User: The target is an L,D-transpeptidase from Bacteria candidate phyla.

Target sequence: MISLNATNLLGASQSEKILSEFNAHDQKLTFEEKLGKGIKVPIIYPGLKKYFPQTLLEVQQDPQFSNYSFSNPNTLILLKTKSGRHALAYYQNGTLAMTSFVSIGTLRHKTISGQYTITPDQIRRRSRKYKNAPMPYSLHVSGGYYIHQGTSTGYPLSHGCIRVPGLYQQWLYKQIKQEGNTQIIIHNPYQPTSFKKGE

Starting minibinder: MSLEEIIERLDEEEREIFYKFFDDEVKERIEYGGDDIDDEEAYERAAAELMEDMSHLTLEQIRDIIETLKYEEQ

The two are predicted to dock like this:
């Protein structure tokens, strides 16, 4: 029996068509080449832009977000999208600059909703195999979590940390280190959230 | 459909990607628990836990994971 083949899905599914087209445009320059040339290019994970408003002001104006502070224009929003997958948006100086799928904690090891300060901080791996080496590009969340590079599926499979795909996390870390004080809003991460357009 | 039944419906490439992902996730859980990564009992406990945490995922969602992993491969 022929189950859905990943190669055929790339040619057939809407999300895979978007990914293929996006990769063709984005891969003319590698992420590191873009960084080395000082090019400020928003890093948008294919298909995620539609789940987030273009500006932080629009987030602030949504009643679902009325209990957060928006005094910091450098803010990450973490939420569960209507698709059922977790995503992270980074607003840099109030404008959407990055989106990515993320993996957050399981229901057993929940990533706790709230608003937190993020600082660049080297996390040390504790296993004997990795000899307590620092994990590059980690970000400390003041609630006791870390955002770090790792396998990111959009499903809640971690032990509580927020995992971001490597290229996105490396770029994000560099921006936060440059911009200084950055906030993350972890909004109701185990229930879907969508932004309503004005009518 | 159980995770075992879903795995049987994956093609060879999908299954290889999924098993690599599964193994990596189990090892990460062992490390967070402070156990030896080579401890077979720790592996079995972490694997059982991961299977439980994935037990609600559908074939479509497992394929979403696989496609995302392909994209994230660097």
């Amino acid at each position: 029996m022929i189950s859905l083949n990943a190669t055929n899905l790339l040619g057939a599914s809407q999300s895979e068509k978007i990914l293929s087209e996006f990769n063709a445009h984005d891969q003319k320059l590698t992420f590191e080449e873009k960084l080395g040339k000082g090019i400020k290019v928003p890093i948008i994970y294919p298909g995620l832009k539609k789940y987030f408003p273009q500006t932080l002001l629009e987030v602030q104006q949504d009643p679902q977000f009325s209990n957060y502070s928006f005094s910091n224009p450098n803010t990450l929003i973490l939420l569960k999208t209507k698709s059922g997958r977790h995503a992270l948006a980074y607003y840099q100086n109030g404008t959407l600059a990055m989106t990515s799928f993320v993996s957050i904690g399981t229901l057993r090891h929940k990533t706790i909703s709230g608003q937190y300060t993020i600082t660049p901080d080297q996390i040390r791996r504790r296993s004997r195999k990795y000899k307590n080496a620092p994990m590059p590009y980690s970000l400390h969340v003041s609630g006791g979590y870390y955002i770090h590079q790792g396998t990111s599926t959009g499903y809640p499979l971690s032990h509580g940390c927020i995992r971001v795909p490597g290229l996105y996390q490396q770029w994000l870390y560099k921006q936060i280190k440059q911009e200084g004080n950055t906030q993350i809003i972890i909004h109701n991460p185990y229930q879907p959230t969508s932004f309503k357009k004005g009518e | 459909m159980s995770l075992e039944e879903i795995i049987e419906r994956l093609d060879e490439e999908e299954r290889e990607i999924f098993y690599k992902f599964f193994d990596d996730e189990v090892k990460e859980r062992i490390e967070y628990g402070g156990d030896d990564i080579d401890d077979e009992e720790a592996y079995e406990r972490a694997a059982a836990e991961l299977m439980e945490d994935m037990s609600h995922l559908t074939l479509e969602q497992i394929r979403d994971i696989i496609e995302t992993l392909k994209y994230e491969e660097q």

All structures and binding effects here are computed, not measured.

True or false: the binder swaps Glu31→Asp/Asp53→Ser strengthen binding.

Model: False; predicted binding gets weaker. The shorter Asp31 in helix 2 keeps a hydrogen bond to target Ser127 and adds one to the Arg128 backbone, but loses the salt bridge to Arg125. Ser53 in helix 3 gives up another, to target Arg108. Either loss may matter.

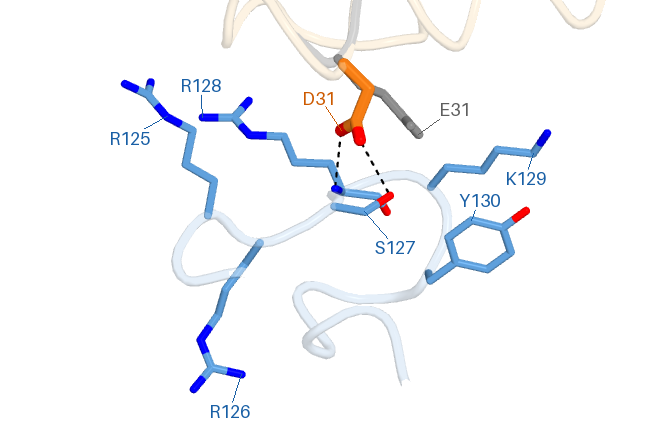
Glu31→Asp near target Arg125, Ser127 and Arg128, with the old side chain gray, the new one orange and target residues blue. Only one of the repeated predictions is pictured each time, with dashes for its possible hydrogen bonds; the text goes by what most predictions agree on, which may be fewer bonds.

User: Estimate whether Asp11→Ala/Arg63→Lys/Asp64→Ser improves, impairs or maintains binding.

Model: It likely impairs binding, by prediction. Binder positions 11 and 63 make no lasting target contact. In helix 4, Ser64 hydrogen-bonds to target Arg85 instead of Tyr155, and the binder shifts, so the original bond may help position it.

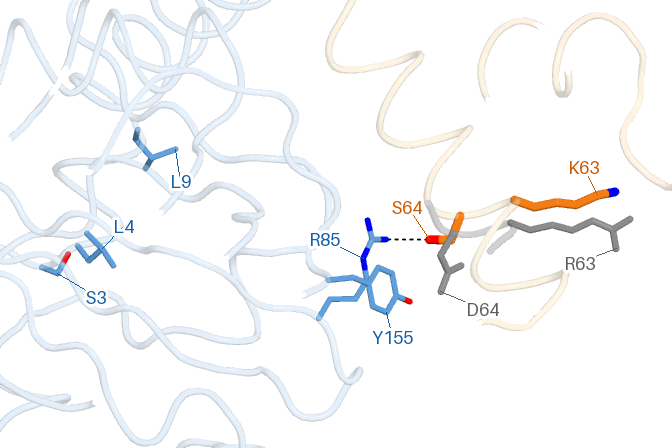
Asp64→Ser and Arg63→Lys, with target Arg85 and Tyr155.

User: Does Leu10→His/Phe21→Asn give the target a stronger partner?

Model: No, a weaker one is predicted. Binder loop position 10 stays off the interface. Phe21 in helix 2 rests against target Thr151 and Thr153, whereas the small, polar asparagine only grazes Thr151. The binder moves, plausibly because the ring no longer covers those threonines.

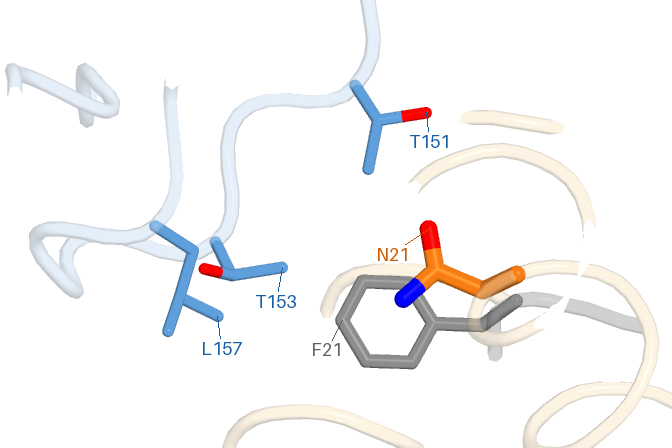
Phe21→Asn beside target Thr151, Thr153 and Leu157.

User: True or false: Phe21→Leu/Glu28→Tyr/Tyr71→Phe strengthens binding.

Model: False; modelled binding weakens. Leu21 reaches only target Thr153. Tyr28 still lies against target Arg163 but cannot form glutamate's salt bridge. In helix 4, Phe71 keeps target Tyr45 while losing Pro46 and Tyr168, including a hydrogen bond to the latter. Each swap gives something up, so none can be singled out.

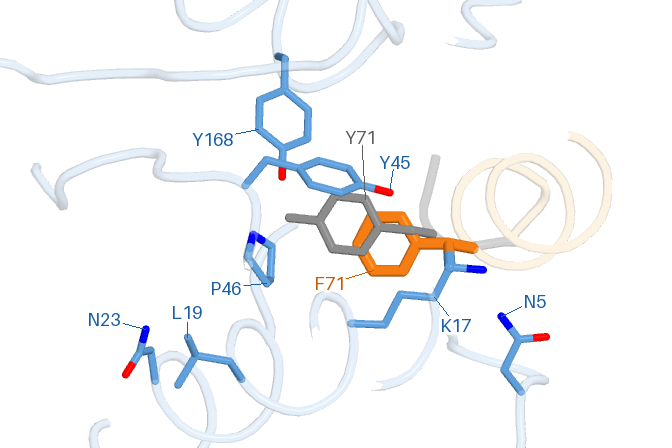
Tyr71→Phe with target Tyr45, Pro46 and Tyr168.

User: What is your estimate for Ile6→Leu/Ile30→Ala/Leu57→Phe?

Model: Binding is expected to improve, and this becomes the current lead. In the loop before helix 4, Leu57 touched target Tyr155; the larger Phe57 also reaches Leu157. As the pose adjusts, binder Phe21 meets target Leu157 and binder Asp64 meets target Arg85, though binder Glu52 loses its salt bridge to target Arg108. Broader hydrophobic packing may explain the gain, but the swaps at 6 and 30, away from the interface, could contribute indirectly.

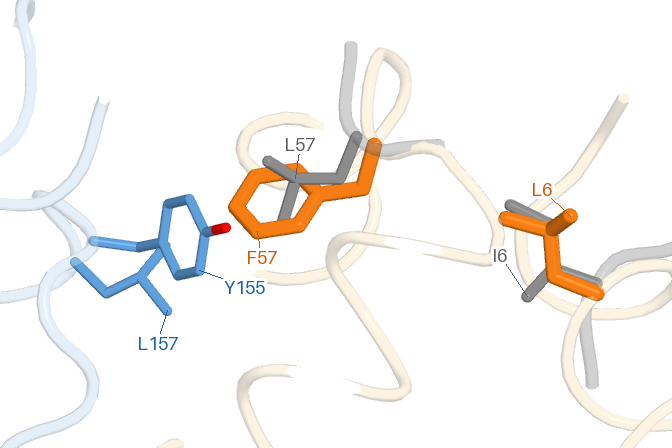
Leu57→Phe and Ile6→Leu, with target Tyr155 and Leu157.

User: Does Phe21→His/Arg29→Leu make a stronger partner than the current lead?

Model: No, a much weaker one in the prediction. The more polar His21 only brushes target Thr151, Thr153 and Leu157, which phenylalanine covered. Leu29, also in helix 2, contacts target His159 but cannot donate arginine's hydrogen bond to the Leu157 backbone.

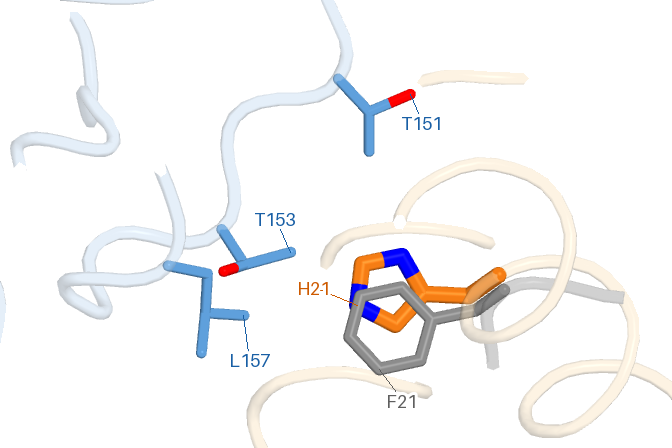
Phe21→His beside target Thr151, Thr153 and Leu157.

User: True or false: Met51→Lys/Glu72→Gln strengthens binding.

Model: True, predicted binding improves, and both swaps join the current lead. Gln72 in helix 4 stays against target Pro165 and hydrogen-bonds to the Ser152 backbone, a bond Glu72 made at the start but had since lost. An amide can both donate and accept, which may suit this spot. Lys51 in helix 3 has no stable target contact. Elsewhere, binder Glu31, Ile37 and Asp39 engage target Arg128, while binder Tyr71 loses its bond to target Tyr168. This step isolates neither swap.

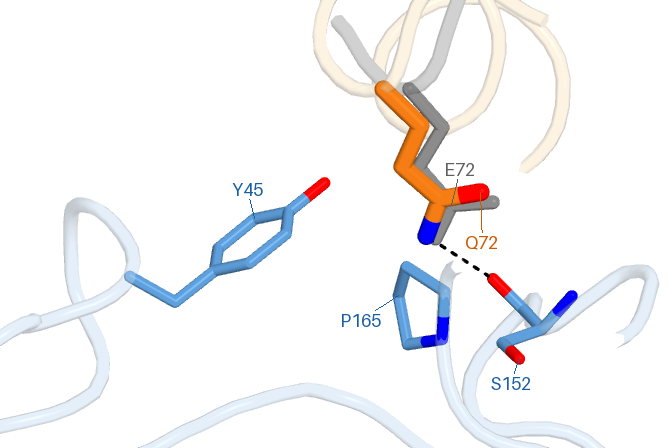
Glu72→Gln with target Tyr45, Ser152 and Pro165.

User: Would Arg29→Lys/Asp53→Tyr improve, impair or maintain binding?

Model: It is predicted to impair binding severely. Tyr53 gains contacts with target Thr106, Pro156 and Leu157 but sacrifices the Arg108 salt bridge. Lys29 drops the bond to the target's Leu157 backbone, and in the altered pose binder Glu28 leaves target Arg163. The new packing apparently cannot repay those polar losses.

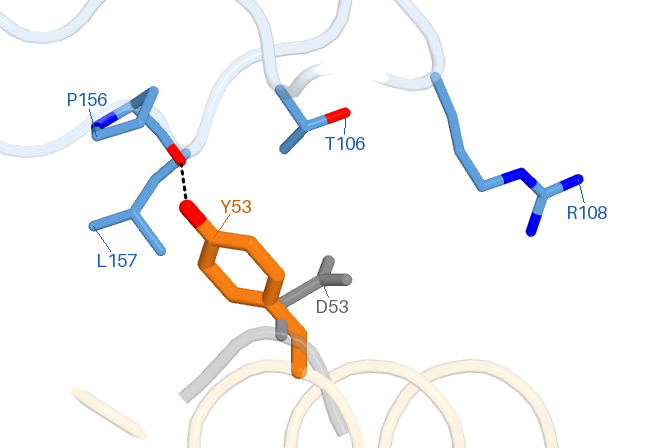
Asp53→Tyr among target Thr106, Arg108, Pro156 and Leu157.

User: Does the target get a stronger partner from Glu25→Lys/Ile37→Val?

Model: No, a far weaker one is expected. Glu25 in helix 2 pairs with target Arg163, and lysine puts a positive charge there, probably turning attraction into repulsion. In the binder loop, Val37 also loses a backbone hydrogen bond to target Arg128.

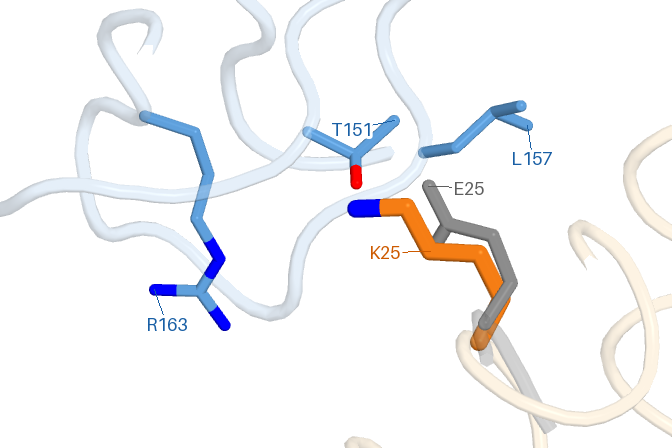
Glu25→Lys near target Thr151, Leu157 and Arg163.

User: True or false: Glu25→Ser/Asp38→Gln/Phe57→Trp strengthens binding.

Model: False; computed binding falls sharply. Trp57 touches target Tyr155 and Leu157, where the current lead's Phe57 now touches only Tyr155. But Ser25 loses the salt bridge to target Arg163. Loop residue 38 gives up a marginal contact with target Arg128, and binder Glu31 and Ile37 lose their bonds to it. Removing the acid at 25 may be costly even without reversing its charge.

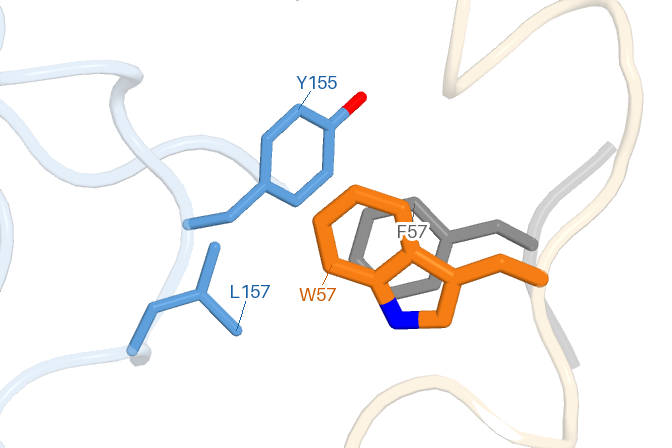
Phe57→Trp beside target Tyr155 and Leu157.

User: Estimate the effect of Phe21→Leu/Arg29→Met/Glu31→Ala.

Model: Predicted binding is greatly impaired. Leu21 again reaches only target Thr153, Met29 cannot supply the bond to the target's Leu157 backbone, and Ala31 lets go of target Ser127 and Arg128. Helix 2 seems to loosen along its length.

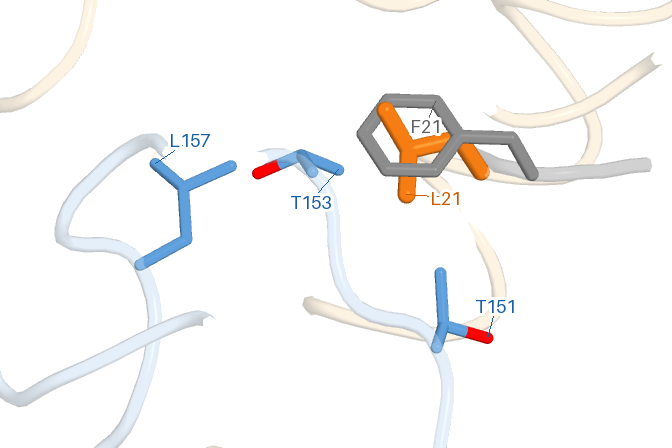
Phe21→Leu with target Thr151, Thr153 and Leu157.

User: Is the binder a stronger partner with Arg29→Gln/Glu31→Leu/Gly33→Tyr?

Model: No, it is modelled as weaker. Gln29 preserves the bond to the target's Leu157 backbone and removes a positive charge near Arg108, which looks helpful. However, the nonpolar Leu31 loses target Ser127 and Arg128, and Tyr33 in the loop finds no lasting partner. The loss at 31 may outweigh any benefit.

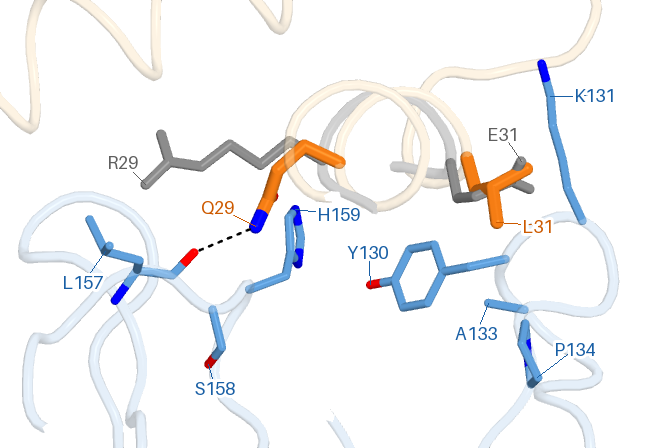
Glu31→Leu and Arg29→Gln, with target Tyr130, Leu157 and His159.

User: True or false: Glu25→Asp/Ala42→Thr/Gln61→Ile strengthens binding.

Model: False; binding is predicted to be much weaker. Asp25 still pairs with target Arg163, and Ile61 in helix 4 still meets target Tyr155. Yet the binder shifts, and its Thr42, Glu31 and Ile37 all disengage from target Arg128. A shorter acid at 25 or extra bulk at 42 in helix 3 could be responsible; the contacts don't settle which.

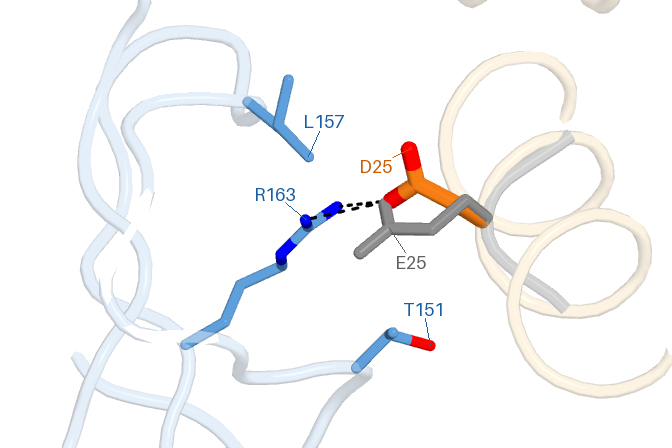
Glu25→Asp near target Thr151, Leu157 and Arg163, with the old binder laid onto the new pose.

User: Should Tyr32→Ser/Tyr71→Met improve, impair or maintain binding?

Model: It is expected to impair it. Met71 retains the packing against target Tyr45 and Pro46, but the small Ser32, at the end of helix 2, hardly reaches target His159, where the ring rested. Binder Ile37 and Asp39 also release target Arg128, perhaps as a consequence.

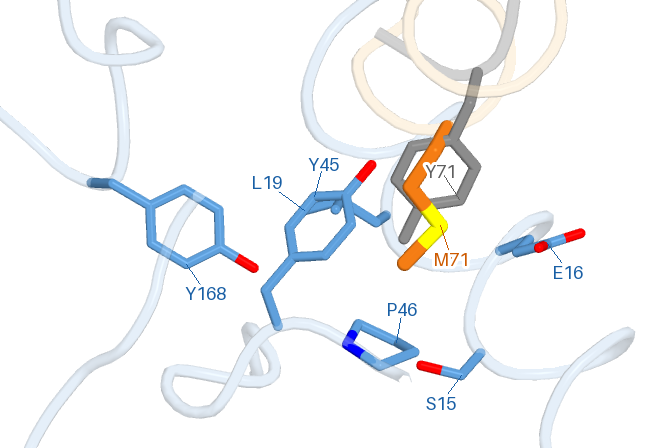
Tyr71→Met with target Tyr45, Pro46 and Tyr168.

User: Does Glu28→Gln/Asp39→Ser/Ile65→Val offer a stronger partner than the current lead?

Model: No, a weaker one by prediction. Val65 in helix 4 keeps target Thr153 and Tyr155. Gln28 reduces the salt bridge with target Arg163 to a hydrogen bond, and Ser39 in helix 3 loses the bridge to target Arg128. The missing charges are the likelier cause.

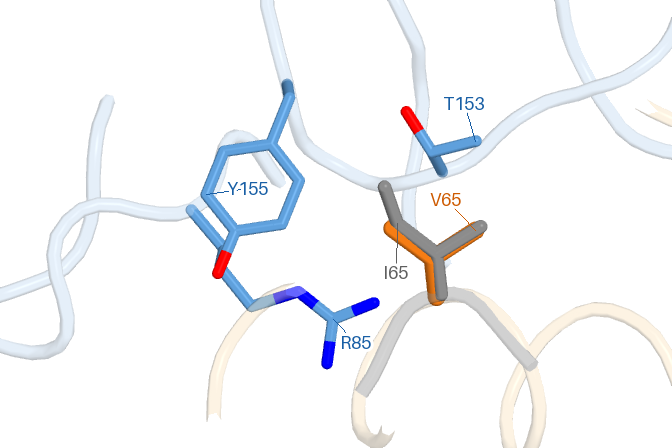
Ile65→Val with target Arg85, Thr153 and Tyr155.

User: Which design comes out best?

Model: The one carrying Ile6→Leu/Ile30→Ala/Leu57→Phe and Met51→Lys/Glu72→Gln. It is predicted to bind far better than the start, with a confidently modelled interface.

Final sequence: MSLEELIERLDEEEREIFYKFFDDEVKERAEYGGDDIDDEEAYERAAAELKEDMSHFTLEQIRDIIETLKYQEQ

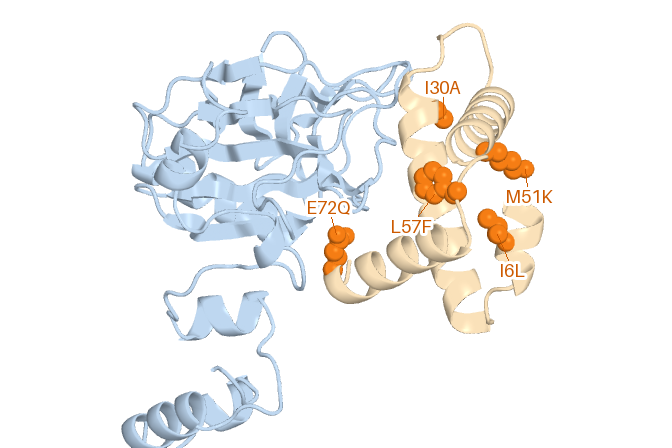
The final complex, with the target pale blue, the binder pale orange and side chains that differ from the start as orange spheres.

User: What does this target want from a binder?

Model: Every step combines swaps, so single-position preferences are inferences. The predictions favor acids facing the target's arginines: binder Glu25 and Glu28 at Arg163, Glu49 and Asp53 at Arg108, and Asp39 at Arg128.

They also favor binder rings on the target's surface: Phe21 over Thr151, Thr153 and Leu157, Phe57 on Tyr155, Tyr32 on His159, and Tyr71 on Tyr45 and Pro46. Binder Arg29, Glu31 and Gln72 add hydrogen bonds to the target backbone, and Asp64 adds one to target Tyr155.

They disfavor designs that shorten, neutralize or reverse the interface acids, put a smaller or more polar residue at 21, or trade a salt bridge for extra packing.